# Side-chain replacements in a minibinder against CsoR

A phenylalanine on a helix of the target, flanked by charged side chains, is the most distinctive residue of this site. The target is CsoR, a copper-sensing transcriptional repressor from Actinomycetes, and its partner is a 91-residue minibinder.

Target sequence: MVGDEEAIGAVLNRLRRAQGQLAGVISMIEQGRECKDVVTQLAAVSRALDRAGFKIVATGLRECVTEGTASDGGTRKMGVDELEKLFLALA

Starting binder: GRREQLRLLREIRGTYFDHVGSVPEENITDDDRRDIEHVRSLFDEGDAALGLSREFVYRMFIAVMARMIALGAEDDLLFKVFMLAKRLVRA

Backbone model:
Amino acid sequence: MVGDEEAIGAVLNRLRRAQGQLAGVISMIEQGRECKDVVTQLAAVSRALDRAGFKIVATGLRECVTEGTASDGGTRKMGVDELEKLFLALA
Amino acid sequence: GRREQLRLLREIRGTYFDHVGSVPEENITDDDRRDIEHVRSLFDEGDAALGLSREFVYRMFIAVMARMIALGAEDDLLFKVFMLAKRLVRA
Repeated sequence: MVGDEEAIGAVLNRLRRAQGQLAGVISMIEQGRECKDVVTQLAAVSRALDRAGFKIVATGLRECVTEGTASDGGTRKMGVDELEKLFLALA
Repeated sequence: GRREQLRLLREIRGTYFDHVGSVPEENITDDDRRDIEHVRSLFDEGDAALGLSREFVYRMFIAVMARMIALGAEDDLLFKVFMLAKRLVRA
């Protein structure tokens, strides 16, 4: 994750979208909206979080695949063991 | 259960080999071929197993994703595999 500004930006954009959608879900519940409407919007939040989690894991894997470009400038790479923990946490 | 695990595993396998088959032969190195066969052996192991542990699903997922990334897979395809693997862990 560290050192890839495009990947960081993409993750943040997904998370900020999810944050706004979650605020919408809270508002819908406060307004007494129907369960179907609430669950539909909550599913959208879940999809946004899935996309963000995917991007984090995929970015880490891309760094592992390109090990020949090791981080010389202080950029930290996640090892395979750490990616395992992240995937299992997201599962 | 086991029927769902096999269905999801085979869907991941199909997605993986469809992508591999789409890569021009001139873009596949000897190292790629070795790694492709390693992933095949993981699918064979999973297909023969009585049940799939979370650890096995992680190993298979990481290997599949790494190979698909190295062979130029797009994010939408990688996201599909990510979501299938999440479902497989829960199955």

All structures here are modeled, and the effects on binding are estimates that no experiment has tested.

That phenylalanine is target Phe54, with Asp50, Arg51, Lys55 and Arg62 along the same helix. A second stretch of the target presents Phe87. The binder meets both with its third and fourth helices. Each mutant is built on, and compared with, the parent, meaning the best design so far.

## Phe61Gly/Phe79Ile

The Phe61Gly/Phe79Ile mutant is predicted to bind more weakly than the parent. On helix 3, binder Phe61 rests against target Val57 and Phe87, whereas glycine only grazes Phe87. On helix 4, Ile79 retains target Arg51 and Phe54 but loses Asp50, and the salt bridge from binder Asp76 to Arg51 disappears. Losing either ring could be responsible.

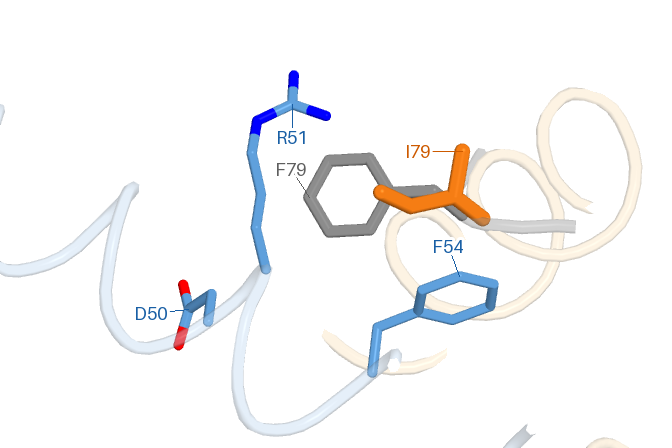
Phe79Ile beside target Asp50, Arg51 and Phe54, with the old side chain gray, the new one orange and target residues blue. The close-ups each come from a single predicted structure, whose polar contacts are dashed; a bond that most other predictions lack is treated as absent in the text.

## Ile69Glu/Ala85Tyr

In brief, the prediction for Ile69Glu/Ala85Tyr is far worse. Binder Ile69 lies against target Leu61 and Arg62. Glutamate trades that packing for a salt bridge to Arg62, while binder Asp75 loses its own bridge there and binder Met65 leaves Leu61. The new charge pair may simply displace an existing one. Tyr85 touches target Phe87 as alanine does, though its bulk could also matter.

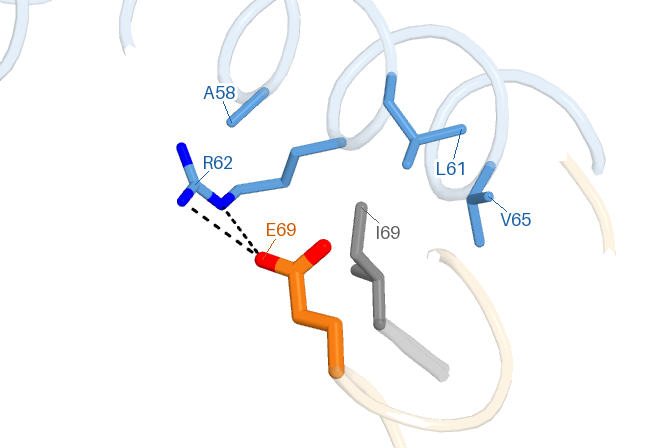
Ile69Glu with target Ala58, Leu61, Arg62 and Val65.

## Ile69Tyr/Phe79Gln

Ile69Tyr/Phe79Gln is classed as strongly affinity-reducing in the modeling. In the parent, Ile69 covers target Leu61 and Arg62, and Phe79 covers Asp50, Arg51 and Phe54. The mutant cannot be placed reliably on the target, so there are no new contacts to interpret. Disturbed nonpolar packing is a plausible cause.

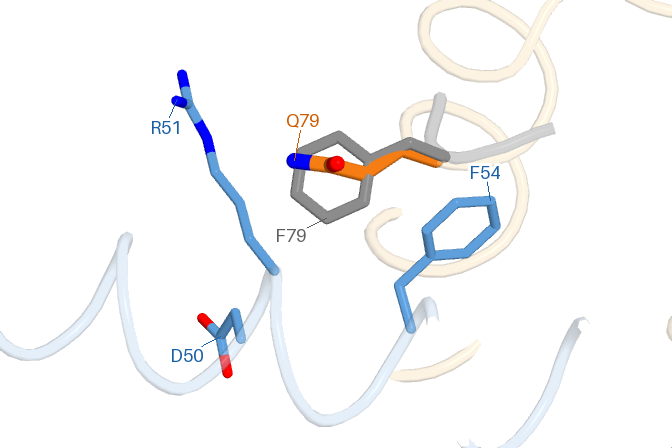
Phe79Gln with target Asp50, Arg51 and Phe54.

## Lys86Arg/Val89Leu

If Lys86Arg/Val89Leu is introduced, binding is expected to stay about the same. Arginine preserves the lysine's salt bridge to target Asp50 and its hydrogen bond to the Leu90 backbone. Leu89 stays on target Phe87 and exchanges Ala91 for Leu88. These helix 4 replacements conserve the chemistry, which probably explains the tie, and neither is carried forward.

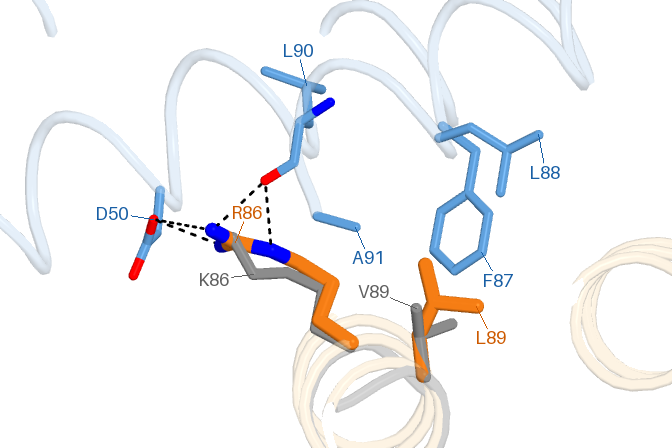
Lys86Arg/Val89Leu with target Asp50, Phe87, Leu88, Leu90 and Ala91.

## Arg54Tyr/Leu78Lys

The Arg54Tyr/Leu78Lys mutant is expected to show weaker binding than the parent. Binder Arg54 leans on target Leu88, while tyrosine finds no lasting partner. Lys78 keeps the leucine's contact with target Phe54 but brings a positive charge near Arg62, and binder Asp75 loses hold of both residues. Repulsion may contribute, although the replacements are not tested separately.

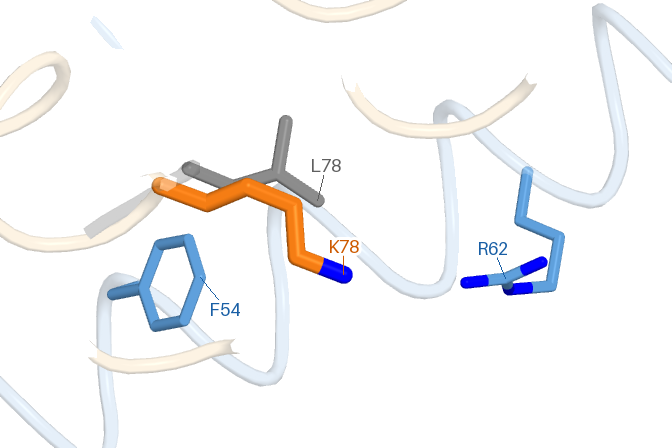
Leu78Lys with target Phe54 and Arg62.

## Ala70Leu

In a word, the computed outcome for Ala70Leu is better. Binder Ala70, on helix 3, scarcely reaches target Val65, and the longer leucine settles against it. Added hydrophobic contact is the likely reason for the gain, which comes even though binder Arg54 slips off target Leu88. This mutant becomes the parent.

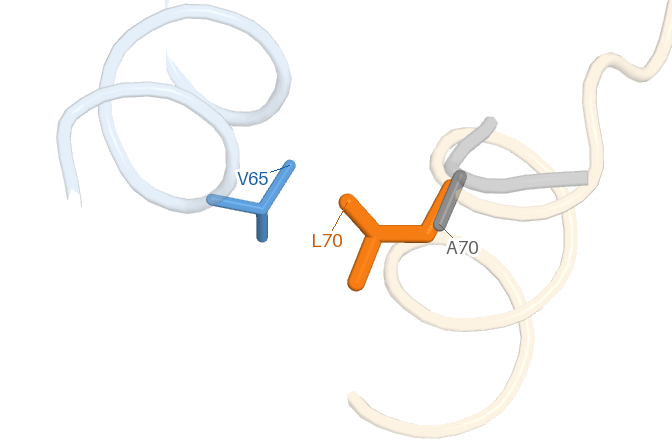
Ala70Leu with target Val65.

## Ala66Met/Asp75Ile

The predicted class for Ala66Met/Asp75Ile is strongly affinity-reducing. In the parent, Ala66 lightly brushes target Leu61 and Val65, while Asp75 touches Phe54 and pairs with Lys55 and Arg62. The mutant's placement is too uncertain to inspect. Isoleucine cannot form those salt bridges and methionine might crowd the interface, but the cause remains an inference.

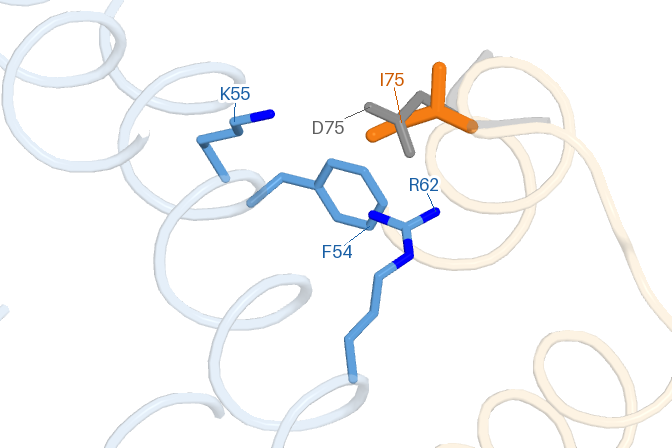
Asp75Ile with target Phe54, Lys55 and Arg62.

## Tyr58Phe/Phe82Tyr

With Tyr58Phe/Phe82Tyr in the binder, binding is predicted to improve. The parent's Tyr58 contacts target Glu84 and Phe87, and phenylalanine also reaches the nonpolar Val80 and Leu83. Tyr82 keeps target Phe54 and Phe87 and adds Val57. Binder Arg54 regains target Leu88, and binder Arg90 meets Ala91. Broader packing may explain the gain, but neither replacement can be credited alone. Both are carried forward.

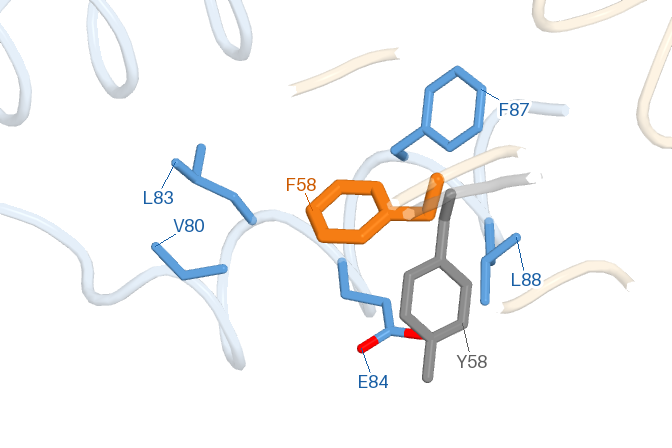
Tyr58Phe with target Val80, Leu83, Glu84, Phe87 and Leu88.

## Asp35Arg

The Asp35Arg mutant is predicted to bind on par with the parent. Position 35 is on binder helix 2, where neither side chain makes a persistent contact with the target. The charge reversal is presumably too remote to matter and is not kept.

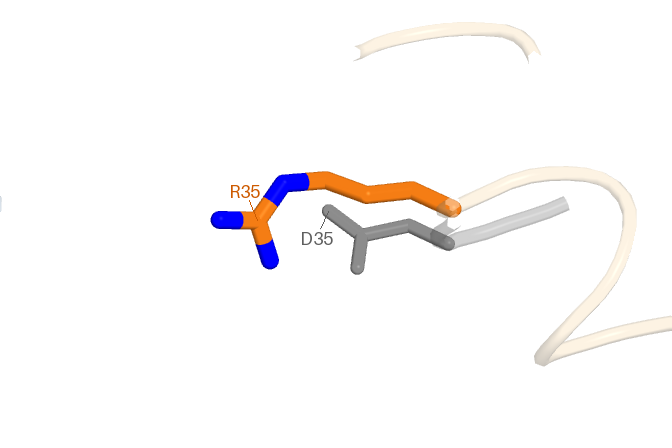
Asp35Arg, with no target residue near enough to draw.

## Asp75Arg/Arg90Ile

One word sums up the prediction for Asp75Arg/Arg90Ile: worse. Arg75 still touches target Phe54, but it gives up the aspartate's bridges to Lys55 and Arg62 and sits near the like-charged target Arg14. Farther along helix 4, Ile90 retains little of the arginine's contact with target Ala91. The charge mismatch is a likely cause, though position 90 may share the cost.

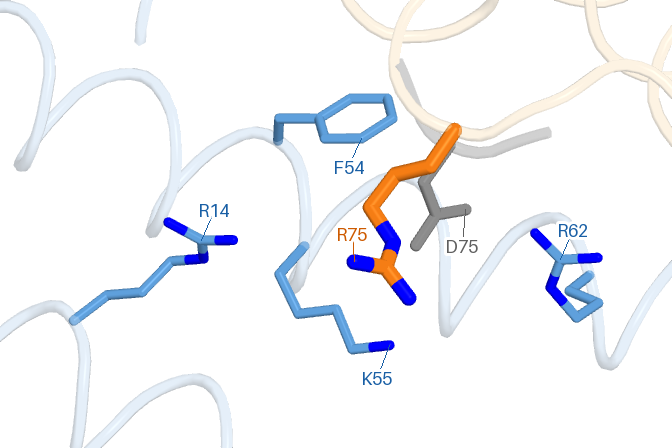
Asp75Arg with target Arg14, Phe54, Lys55 and Arg62.

## Glu11Arg/Ser41Arg

Glu11Arg/Ser41Arg is computed to be affinity-neutral. These positions, on binder helices 1 and 2, have no stable target partner before or after replacement. Extra positive charge away from the interface seems to offer little, and the parent stays.

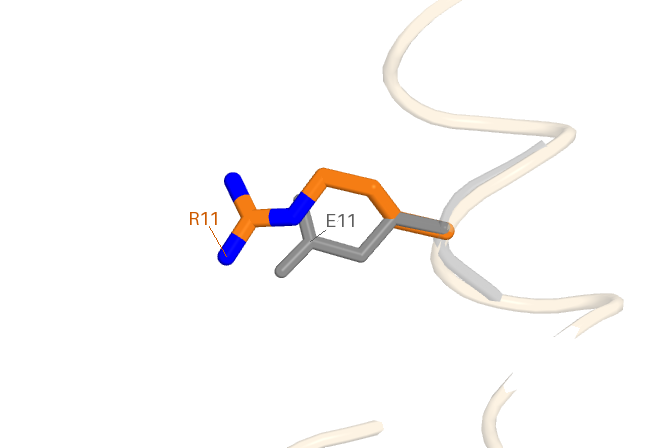
Glu11Arg, with no target residue within drawing range.

## Met65Leu/Met83His

If Met65Leu/Met83His is introduced, binding is expected to weaken sharply. Leu65 contacts target Leu61 just as methionine does, and His83 replaces packing against target Asp50 with a hydrogen bond to it. These contacts do not explain so large a loss. The flexible methionines may fit in ways that a branched chain or a ring cannot.

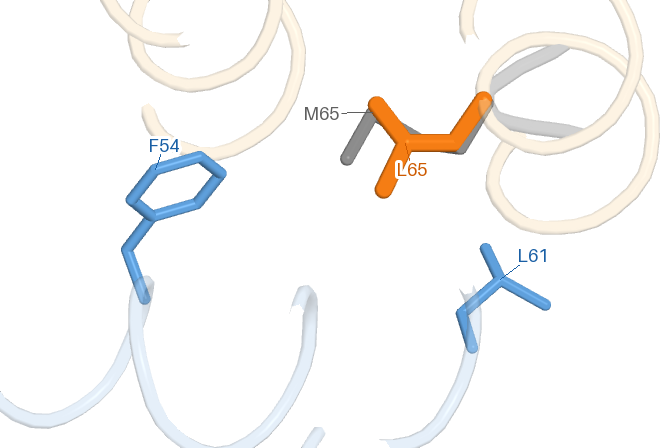
Met65Leu with target Phe54 and Leu61.

## Asp75Met/Lys86Trp

The Asp75Met/Lys86Trp mutant is predicted to bind far more weakly than the parent. Met75 keeps target Phe54 but cannot pair with Lys55 or Arg62. Trp86 lies against target Asp50, Leu90 and Ala91, without the lysine's salt bridge or backbone hydrogen bond. Nonpolar contact apparently fails to make up for the charge pairing removed from helix 4.

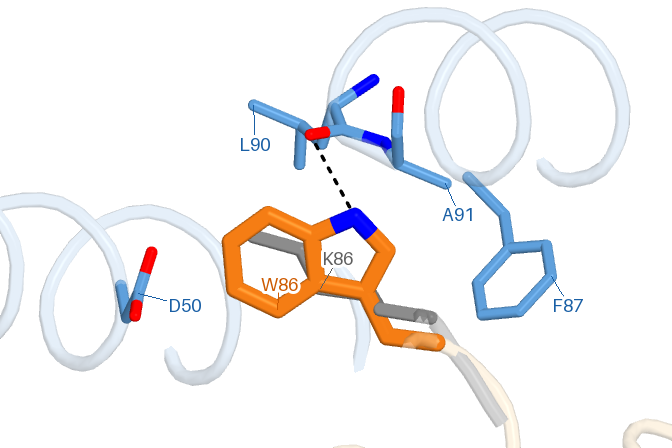
Lys86Trp with target Asp50, Phe87, Leu90 and Ala91.

## Phe58Asn

The modeled effect of Phe58Asn, in a word, is neutral. The binder's ring spans target Val80, Leu83, Glu84 and Phe87. Asparagine instead touches Glu84 and Leu88 and hydrogen-bonds to the Glu84 backbone, while binder Ile62 also reaches Glu84. These contacts may offset the lost packing, suggesting that a ring is dispensable here. The parent keeps Phe58.

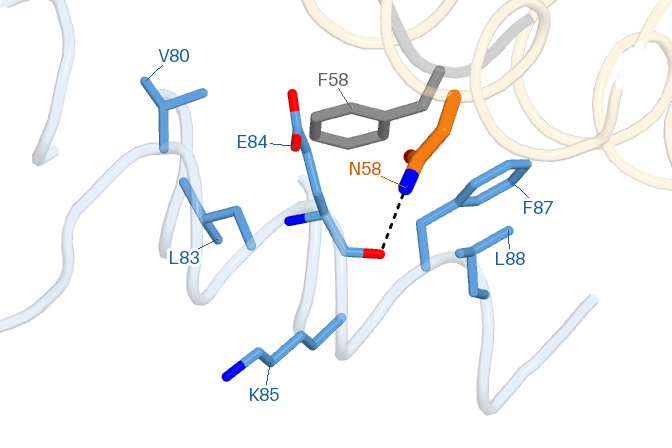
Phe58Asn with target Val80, Leu83, Glu84, Phe87 and Leu88.

## Phe58Trp/Phe79Asp

Modeling classes Phe58Trp/Phe79Asp as strongly affinity-reducing. Trp58 touches the same target residues as phenylalanine. Asp79 keeps target Phe54, loses Asp50 and bridges to Arg51, while binder Asp76 loses its own bridge to Arg51. Trading an aromatic surface for a redundant charge near the acidic Asp50 could be costly, although the bulk of tryptophan cannot be ruled out.

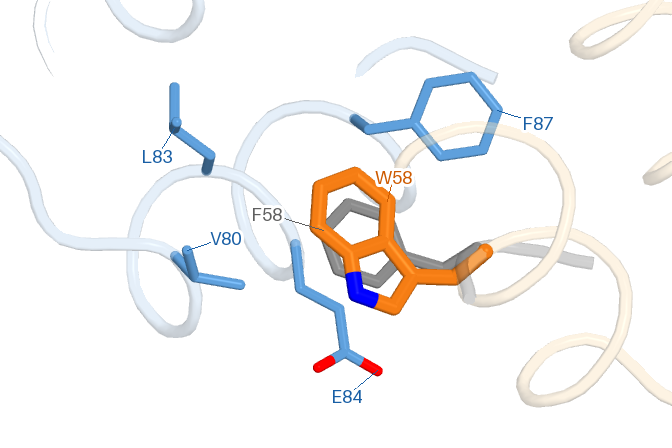
Phe58Trp with target Val80, Leu83, Glu84 and Phe87.

## Arg54Ser/Phe58Asn

If the binder takes Arg54Ser/Phe58Asn, predicted binding stays about the same. Ser54 only skims target Leu88, on which the arginine rests, and Asn58 again bonds to the Glu84 backbone. Binder Ile62 shifts from target Leu61 to Leu83. Since Phe58Asn alone also ties, the arginine appears to add little in this setting. The parent is unchanged.

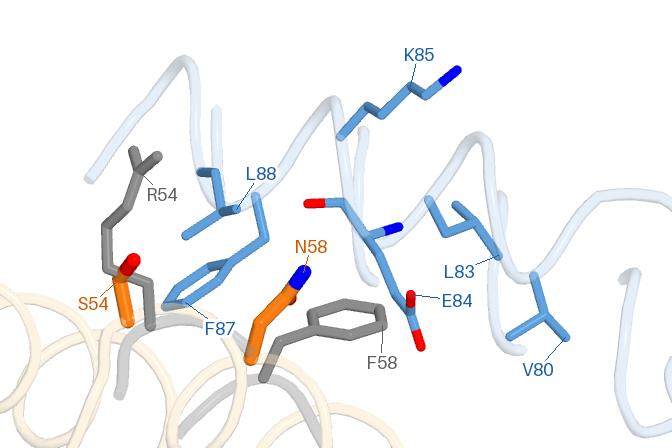
Arg54Ser/Phe58Asn with target Val80, Leu83, Glu84, Phe87 and Leu88.

## Phe79Leu/Arg90Ile

The Phe79Leu/Arg90Ile mutant is expected to bind less well than the parent. Like isoleucine earlier, Leu79 holds target Arg51 and Phe54 but loses Asp50, and binder Asp76 again parts from Arg51. Ile90 hardly reaches the arginine's partner, target Ala91. The repeated pattern suggests that hydrophobicity alone is insufficient at 79, though neither replacement is isolated.

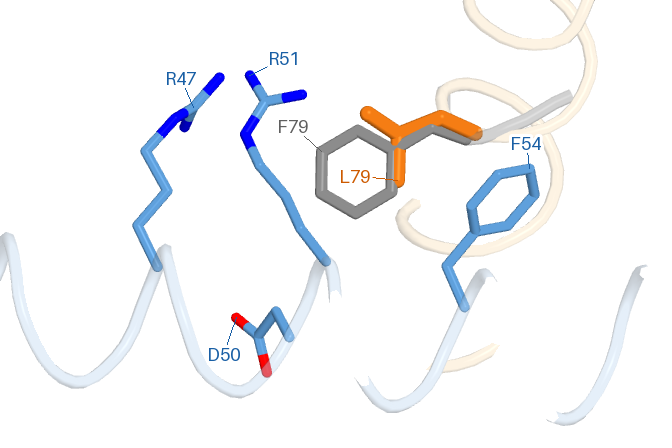
Phe79Leu with target Arg47, Asp50, Arg51 and Phe54.

## Val57Ile/Phe58Ala

Put in a word, the prediction for Val57Ile/Phe58Ala is better. Binder Val57 has no regular target contact, and isoleucine just brushes Phe87. Ala58 gives up target Val80 and Leu83, keeps Glu84 and Phe87, and adds Leu88. Binder Ile62 now reaches Leu83 and Glu84, and binder Arg54 hydrogen-bonds to the Leu88 backbone. The smaller residue may let helix 3 settle more snugly, but the gain belongs to the pair, and both are kept.

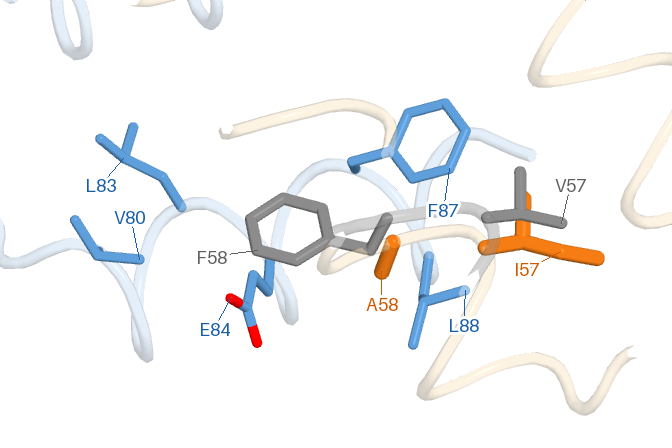
Val57Ile/Phe58Ala with target Val80, Leu83, Glu84, Phe87 and Leu88.

## Val57Ile/Tyr58Ala/Ala70Leu/Phe82Tyr

This combination is the best design of the series. It is predicted to bind far better than the start, and its interface is modeled with confidence.

Final binder: GRREQLRLLREIRGTYFDHVGSVPEENITDDDRRDIEHVRSLFDEGDAALGLSREFIARMFIAVMARMILLGAEDDLLFKVYMLAKRLVRA

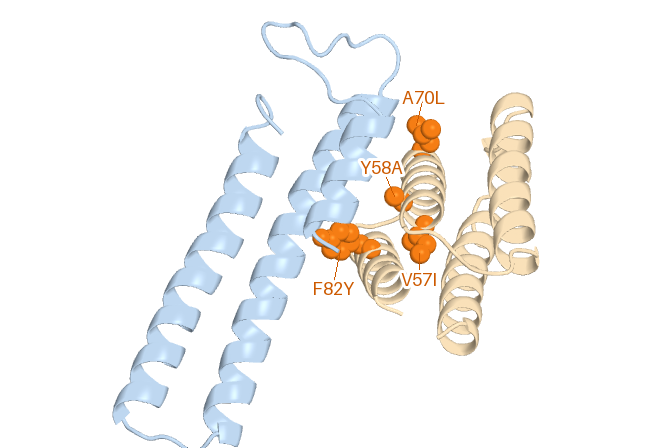
The final complex, with the target pale blue, the binder pale orange and side chains that differ from the start as orange spheres.

## What CsoR wants from a binder

The predictions favor a largely nonpolar face on helices 3 and 4. Binder Met65, Leu78, Phe79 and Tyr82 surround target Phe54, while Phe61, Tyr82, Ala85 and Val89 meet target Phe87. Binder Ile62, Ala66 and Ile69 cover target Leu61. Leucine at 70 extends this face to Val65 and is the only gain traced to a single replacement.

They also favor complementary charges around that face: acids at binder 75 and 76 for target Lys55, Arg62 and Arg51, and lysine or arginine at 86 for Asp50 and the Leu90 backbone. Binder position 58 is permissive, with asparagine matching phenylalanine and alanine doing best when accompanied by Ile57. The arginines tried on helices 1 and 2 make little difference.

The predictions disfavor designs that remove the rings at 61 and 79, drop the charges at 75 and 86, put a positive charge at 75 or 78, make 69 more polar, or replace Met65 and Met83 together. These warnings all come from paired replacements, so individual costs are uncertain. A new salt bridge deserves particular caution when it sacrifices packing and takes a target arginine that the binder already engages.